# Side-Chain Choices in a Minibinder Against a Bacterial NIPSNAP Protein

The target is a bacterial NIPSNAP protein, or possibly one domain of it. Its binding site is mostly helical, bordered by a short strand and loops, and mixes hydrophobic with charged side chains.

Target sequence: MGEQGKTNIVAMWTATTPEQVDEGDRIFRSHAKWMEGHSRSGDTALLSYRISKGPRLTNPLDPSSERTGDTIFVLSEIYETPAGVTEHWRLATETWEDFPAFLDWSRDCGISTLHSGTVEHALW

Starting binder sequence: SRNHTPEELAALERRSQFLAVLGGVIKLMKDAPNPNSEDEQRAIRKAMRYYQGFLDEYEEEAA

Co-folded model of the target and the binder:
């Protein structure tokens, strides 16, 4: 039962320089603190929040392959309904101090997203 | 410039993908059930100004 049927934002960035890695670390410290203020109840509730970081490999299908030197950041947020995703972006645009820096960083690193996915299967 | 290096082309591709993502965020906000809310309209206008700025930069670099 868990989070099955809920709404998911997933995003991935690839940082290719030490400066981009350092900025990513700063951005996500800021983002995590700002997200503490998100509602945990109602139709817009934030249910789950994770930021993960790791090396990009030369062969993504082989975990023992060489590292490229690039760093991958992955964000996953789960909301009660799609209205939570909309409210998240409104709040980020209006109230997150580092939102402009986040946009600059995302432009420079590149970003891939699942804007409003459905959690099709969940354990726990 | 008419010609770009491979590195410049890769950067342009990343910026193009970023623009698509930001455009998707704006569409998501515009399609919300309460389009007449002052707070939502203000957020949409702000996001569109960011989008326009990044689009202008992209077009200048691609030219």
């Amino acid at each position: 039962m868990g989070e099955q049927g809920k709404t998911n934002i997933v995003a991935m960035w690839t940082a290719t320089t030490p400066e981009q890695v350092d900025e990513g670390d700063r951005i996500f410290r800021s983002h995590a603190k700002w997200m503490e203020g998100h509602s945990r109840s109602g139709d817009t509730a934030l249910l789950s929040y994770r930021i993960s970081k790791g090396p990009r490999l030369t062969n993504p299908l082989d975990p023992s392959s060489e590292r490229t030197g690039d760093t991958i950041f992955v964000l996953s947020e789960i909301y009660e309904t799609p209205a939570g995703v909309t409210e998240h972006w409104r709040l980020a645009t209006e109230t997150w101090e580092d939102f402009p820096a986040f946009l600059d960083w995302s432009r420079d690193c590149g970003i891939s997203t699942l804007h409003s996915g459905t959690v099709e299967h969940a354990l726990w | 410039s008419r010609n770009h290096t491979p590195e410049e082309l890769a950067a342009l591709e990343r910026r193009s993908q970023f623009l698509a993502v930001l455009g998707g965020v704006i569409k998501l906000m515009k399609d919300a059930p309460n389009p007449n809310s002052e707070d939502e309209q203000r957020a949409i206008r702000k996001a569109m100004r960011y989008y326009q700025g990044f689009l202008d930069e992209y077009e200048e670099e691609a030219a």

Every structure and effect described here is predicted, and none is measured. The binder has two helices and 63 residues; all mutations are in the binder, and every residue numbered 85 or higher belongs to the target. Each round modifies the best design so far, called the incumbent.

## The surface around target Leu103 and Arg107

Round 1 tests Tyr50Gln + Phe54Trp in helix 2. Tyr50 rests against target Phe99, Pro100 and Leu103, and Phe54 against Leu103 and Arg107. The pair likely disfavors complex formation strongly. No reliable bound structure emerges, so the loss of one ring cannot be separated from the enlargement of the other.

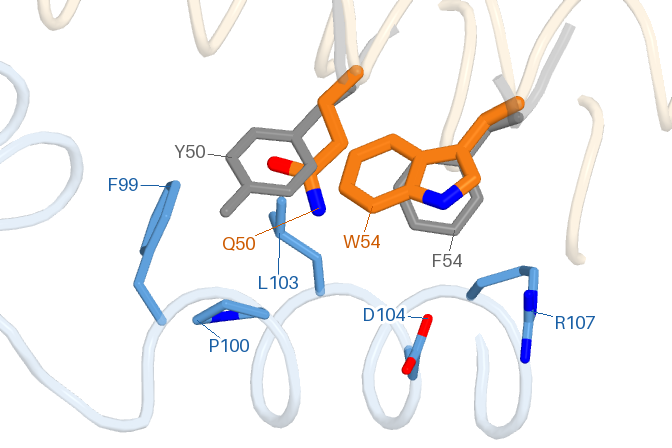
Tyr50Gln + Phe54Trp overlaid on the incumbent's pose near Phe99, Leu103 and Arg107, with old side chains gray, new ones orange and target residues blue. The close-ups each come from a single predicted structure, whose polar contacts are dashed; the discussion ignores those that don't recur across predictions.

Round 2 makes Tyr50Met alone, replacing the ring that covers Phe99, Pro100 and Leu103. According to the prediction, this variant binds far worse than the incumbent. Methionine reaches Phe99 and Leu103 but misses Pro100, and the backbone of binder Val21 loses its hydrogen bond to target His115. A flexible chain probably covers this hydrophobic patch less well than a broad ring.

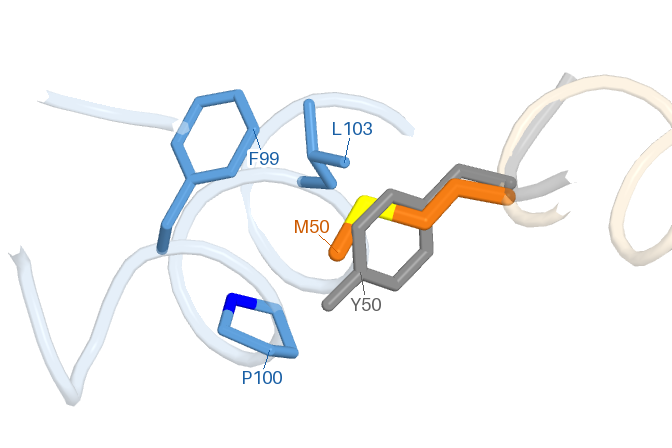
Tyr50Met beside target Phe99, Pro100 and Leu103.

Round 3 tests Arg15Gln + Glu57Trp. Arg15, in helix 1, lies against target Arg107 despite their like charges, while Glu57, in helix 2, forms a salt bridge with it. In the model, the variant looks like a far worse binder than the incumbent. Its placement is uncertain, but losing the salt bridge may outweigh any relief from repulsion.

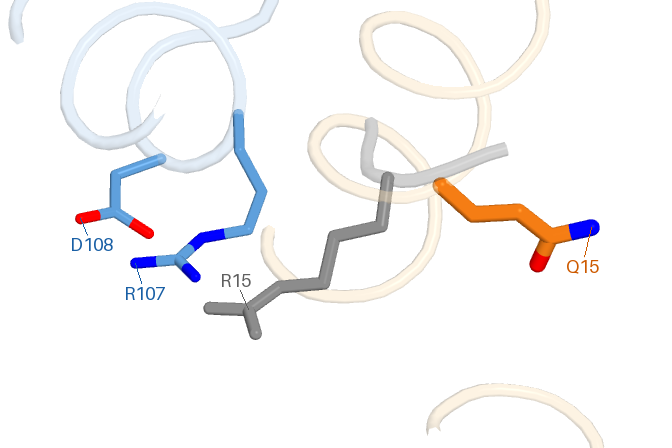
Arg15Gln overlaid on the incumbent's pose near target Arg107 and Asp108.

## The contact faces of the two binder helices

Round 4 introduces Ala43Ile in helix 2, where alanine touches target Arg90 and Glu94 and hydrogen-bonds to Glu94 through its backbone. With this mutation, the modelled complex stays about as stable as before, and the incumbent is retained. Isoleucine meets Thr93 and Glu94, but the hydrogen bond disappears, as do some contacts made by binder Arg14, Val21 and Met29. Gains and losses may cancel.

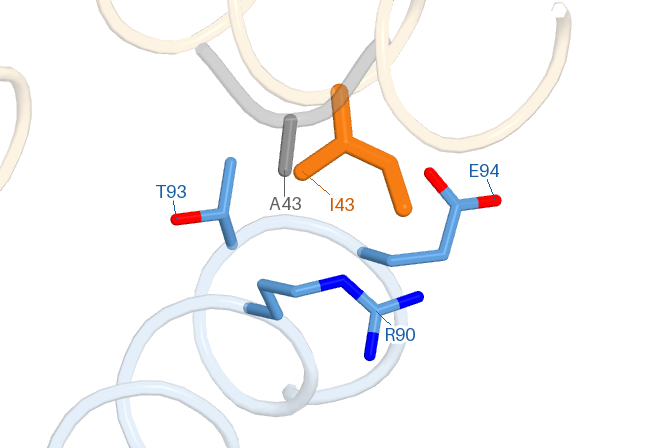
Ala43Ile beside target Arg90, Thr93 and Glu94.

Round 5 makes Phe18Trp in helix 1, where phenylalanine nestles among target Leu103, Ser106, Arg107 and Ile111. The mutation likely disfavors complex formation by a wide margin. Tryptophan keeps the same neighbors, but binder Val21 loses its contact with Ile111 and its hydrogen bond to His115. The larger ring may displace the adjoining turn of helix.

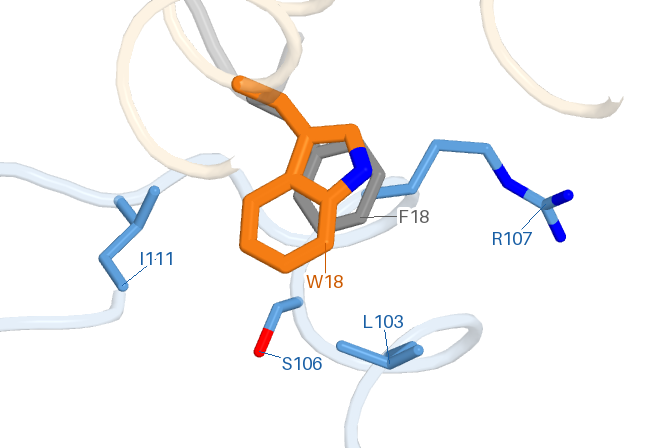
Phe18Trp among target Leu103, Ser106, Arg107 and Ile111.

Round 6 tests Val25Ile, at a helix 1 position that leans on target Trp89. The variant is predicted to bind better than the incumbent, and replaces it. Isoleucine also contacts Trp89, and its extra carbon plausibly fills the space beside the ring more fully. The Val21 hydrogen bond to His115 is lost here too, so that loss alone is unlikely to explain the earlier setbacks.

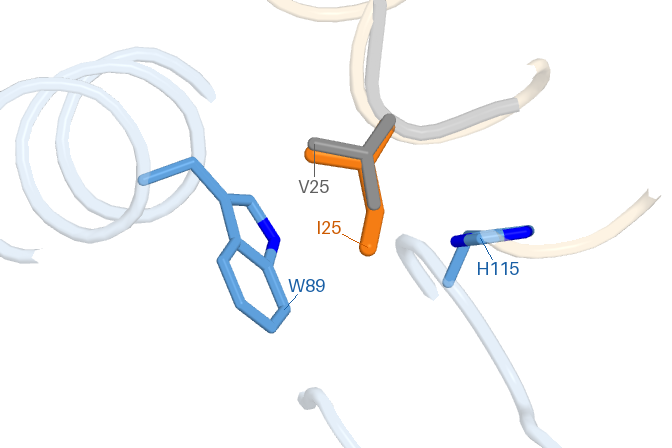
Val25Ile near target Trp89 and His115.

Round 7 makes Glu40Met + Phe54Tyr in helix 2. In the incumbent, Glu40 only grazes target Arg90, and Phe54 contacts Leu103, Asp104 and Arg107. The computed variant looks like a better binder, and both mutations are carried forward. Met40 lies against Thr86 and Arg90, while Tyr54 keeps its ring on Leu103 and Arg107 and hydrogen-bonds to the side chain and backbone of Asp104. The gain could come from the added packing, the hydrogen bonding or both.

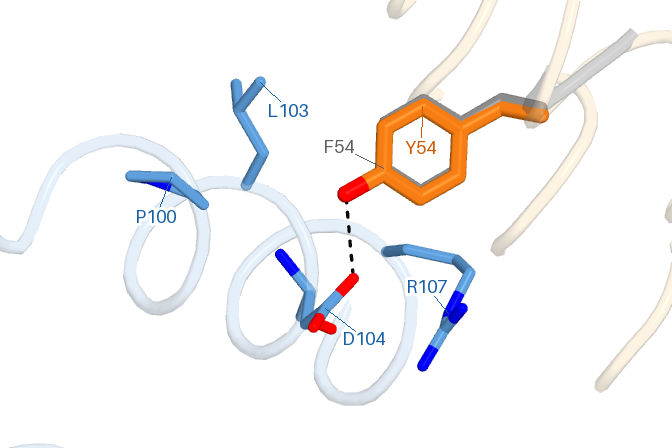
Phe54Tyr beside target Pro100, Leu103, Asp104 and Arg107.

Round 8 tests Tyr50Ile + Tyr54Gln, replacing the rings that span the target from Phe99 to Arg107. Owing to these mutations, the predicted complex weakens greatly. Ile50 reaches only Leu103, and Gln54 trades the tyrosine's contacts for a hydrogen bond to Arg107. Binder Phe18 also loses touch with Ile111. The new polar contact apparently cannot make up for the lost aromatic surface.

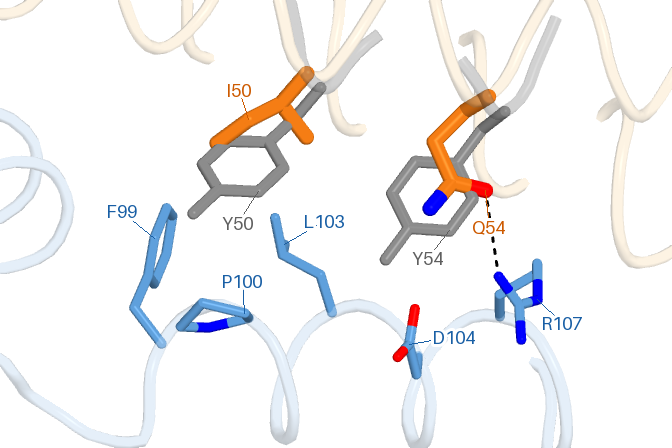
Tyr50Ile + Tyr54Gln near target Phe99, Pro100, Leu103, Asp104 and Arg107.

Round 9 makes Ile25His + Met40Glu, where Ile25 contacts target Trp89 and Met40 contacts Thr86 and Arg90. The pair likely disfavors complex formation. His25 touches and hydrogen-bonds to both Trp89 and His115, but binder Leu28 loses contact with His115, and Glu40 scarcely reaches Arg90. Burying a polar ring may cost more than its hydrogen bonds return, although removing methionine could also be responsible.

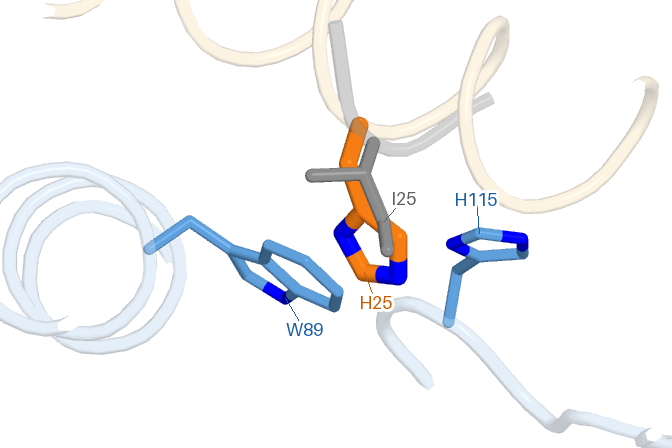
Ile25His beside target Trp89 and His115.

Round 10 tests Ile25Val + Tyr54Val, at positions contacting Trp89 and the Leu103, Asp104 and Arg107 group, respectively. According to the prediction, the variant binds far worse than the incumbent. Val25 still meets Trp89, but Val54 retains only Arg107, and new contacts elsewhere, including a salt bridge from binder Asp39 to Arg90, do not compensate. Reversing round 6 and removing the ring probably both contribute.

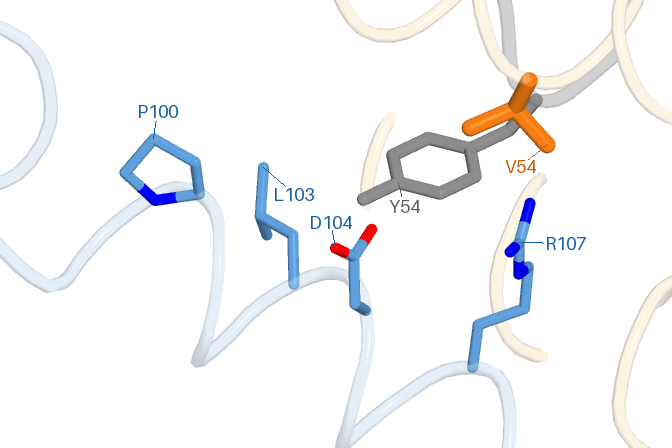
Tyr54Val near target Pro100, Leu103, Asp104 and Arg107.

Round 11 combines Phe18Trp + Ala32Thr. Phe18 sits among Leu103, Ser106, Arg107 and Ile111, and Ala32, in the binder's loop, touches Thr86. The modelled variant looks like a worse binder than the incumbent. Tryptophan again keeps the same partners, while threonine only brushes Thr86. These contacts explain little, but round 5 makes tryptophan the likelier cause.

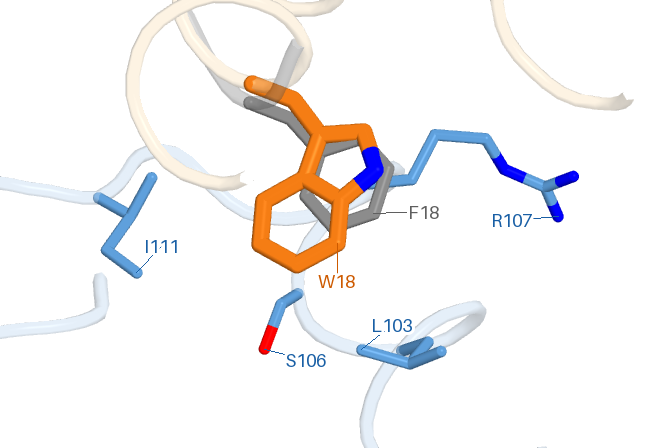
Phe18Trp in the double variant, with target Leu103, Ser106, Arg107 and Ile111.

## The target helix from Thr86 to Glu94

Round 12 makes Arg42Asn in helix 2. Arginine forms a salt bridge with target Glu94 but also approaches the positive Arg90. After the mutation, the predicted complex holds about as well as before, so the incumbent stays. Asn42 hardly meets Glu94, which instead gains a hydrogen bond with the backbone of binder Ala43. That bond and the reduced repulsion may offset the lost salt bridge.

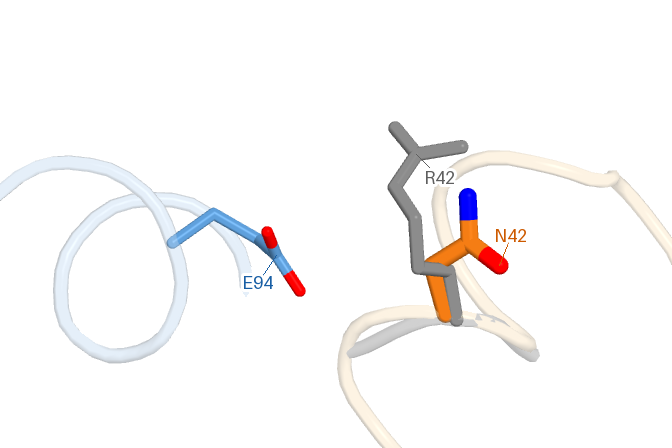
Arg42Asn near target Glu94.

Round 13 tests Met29Val + Met40Gln. Met29, in helix 1, rests on target Trp89, and Met40 on Thr86 and Arg90. The pair likely disfavors complex formation. Val29 contacts Thr86 instead of Trp89, Gln40 only skims its neighbors, and binder Leu28 loses contact with His115. Long nonpolar chains seem to suit this region, though neither mutation is tested alone.

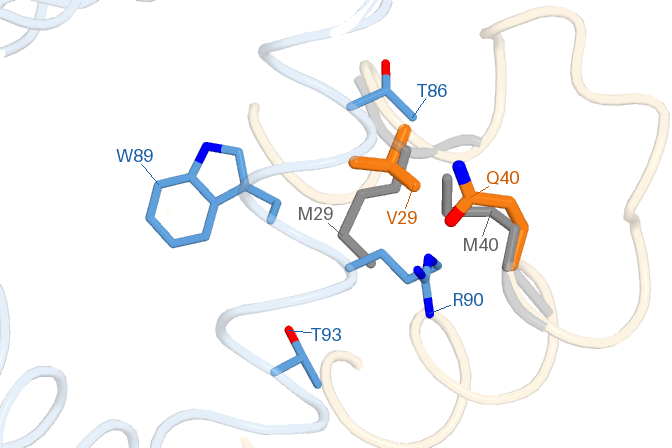
Met29Val + Met40Gln near target Thr86, Trp89, Arg90 and Thr93.

## Helix 1 near target Ile111, and the periphery

Round 14 makes Phe18Leu, replacing the ring surrounded by Leu103, Ser106, Arg107 and Ile111. The prediction has this variant binding far worse than the incumbent. No dependable bound arrangement is found. Since both smaller leucine and larger tryptophan fare poorly, the site probably selects for phenylalanine's size and flat shape as well as its hydrophobicity.

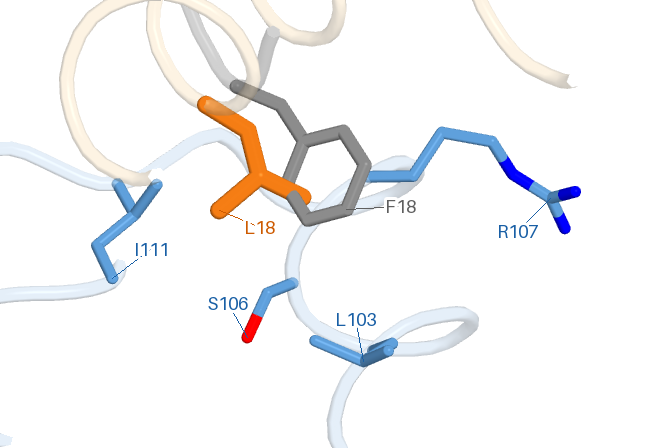
Phe18Leu overlaid on the incumbent's pose among target Leu103, Ser106, Arg107 and Ile111.

Round 15 tests Arg14Met + Arg15Met. Arg14 hydrogen-bonds to the backbone of target Asp108 and touches Gly110, while Arg15 lies along Arg107. In the model, the variant looks like a far worse binder than the incumbent, and it cannot be placed reliably. Methionine's side chain cannot donate the hydrogen bond, which may explain the loss. Arg15 could matter too, since it is also replaced in round 3.

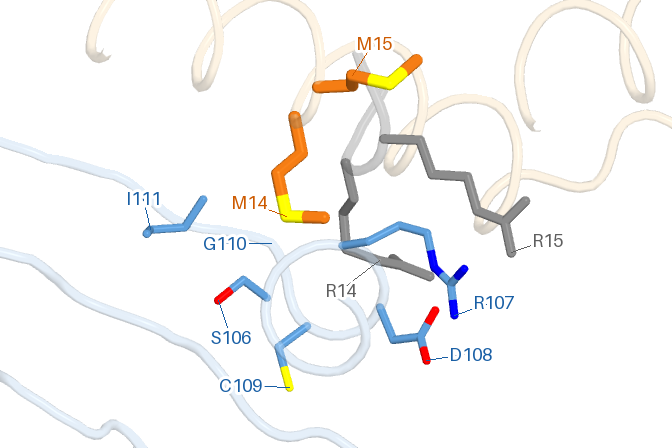
Arg14Met + Arg15Met overlaid on the incumbent's pose beside target Ser106 through Ile111.

Round 16 makes Pro35Ala + Glu61Leu, in the loop and helix 2, respectively. Neither original residue is in consistent contact with the target. Owing to these mutations, the predicted complex strengthens, and the variant becomes the incumbent. The new residues make no lasting contact either, so contacts do not explain the gain. An effect on the binder's own conformation is possible.

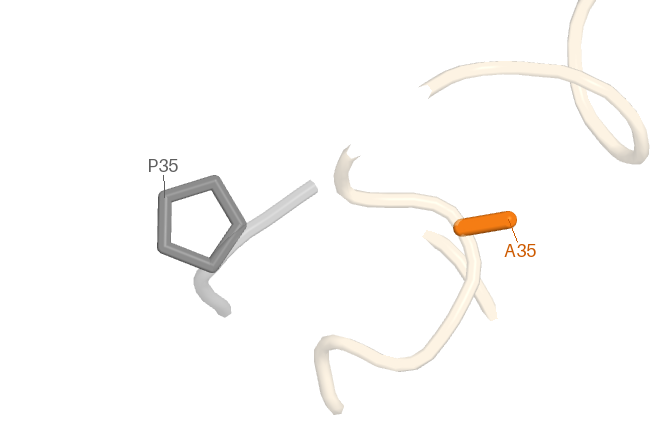
Pro35Ala, with the previous binder overlaid on the new pose and no target residue near enough to draw.

## The interface as a whole

The best design is the round 16 variant, carrying Val25Ile + Pro35Ala + Glu40Met + Phe54Tyr + Glu61Leu. It is predicted to bind far better than the starting design.

Final binder sequence: SRNHTPEELAALERRSQFLAVLGGIIKLMKDAPNANSEDMQRAIRKAMRYYQGYLDEYEELAA

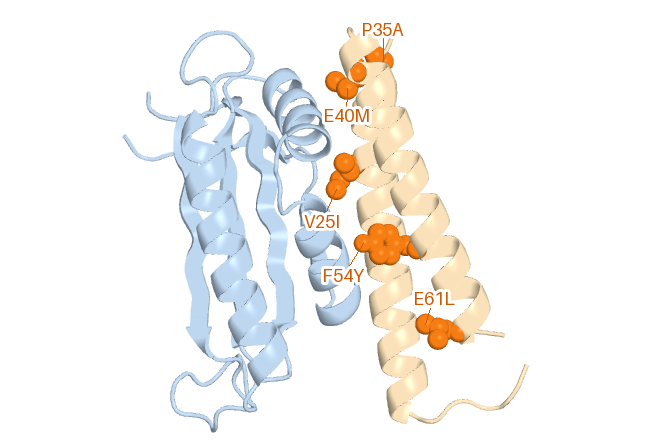
The final complex, with the target pale blue, the binder pale orange and side chains that differ from the start as orange spheres.

The predictions favor an aromatic core around target Leu103: Phe18 beside Ile111, Tyr50 across Phe99 and Pro100, and a ring at position 54, where tyrosine can hydrogen-bond to Asp104. Facing Thr86, Trp89 and Arg90, they favor nonpolar side chains, namely isoleucine at 25 and, on the evidence of paired mutations, methionine at 29 and 40.

At the rim, they support keeping Arg14, Arg15 and Glu57 near target Arg107 and Asp108, although these too are tested only in pairs. Positions 42 and 43 tolerate the replacements tried, and Ala35 with Leu61 is favored away from the interface. The changes to avoid, as modelled, are resizing Phe18, removing the rings at 50 and 54, and exchanging nonpolar packing for polar side chains, even ones that form new hydrogen bonds.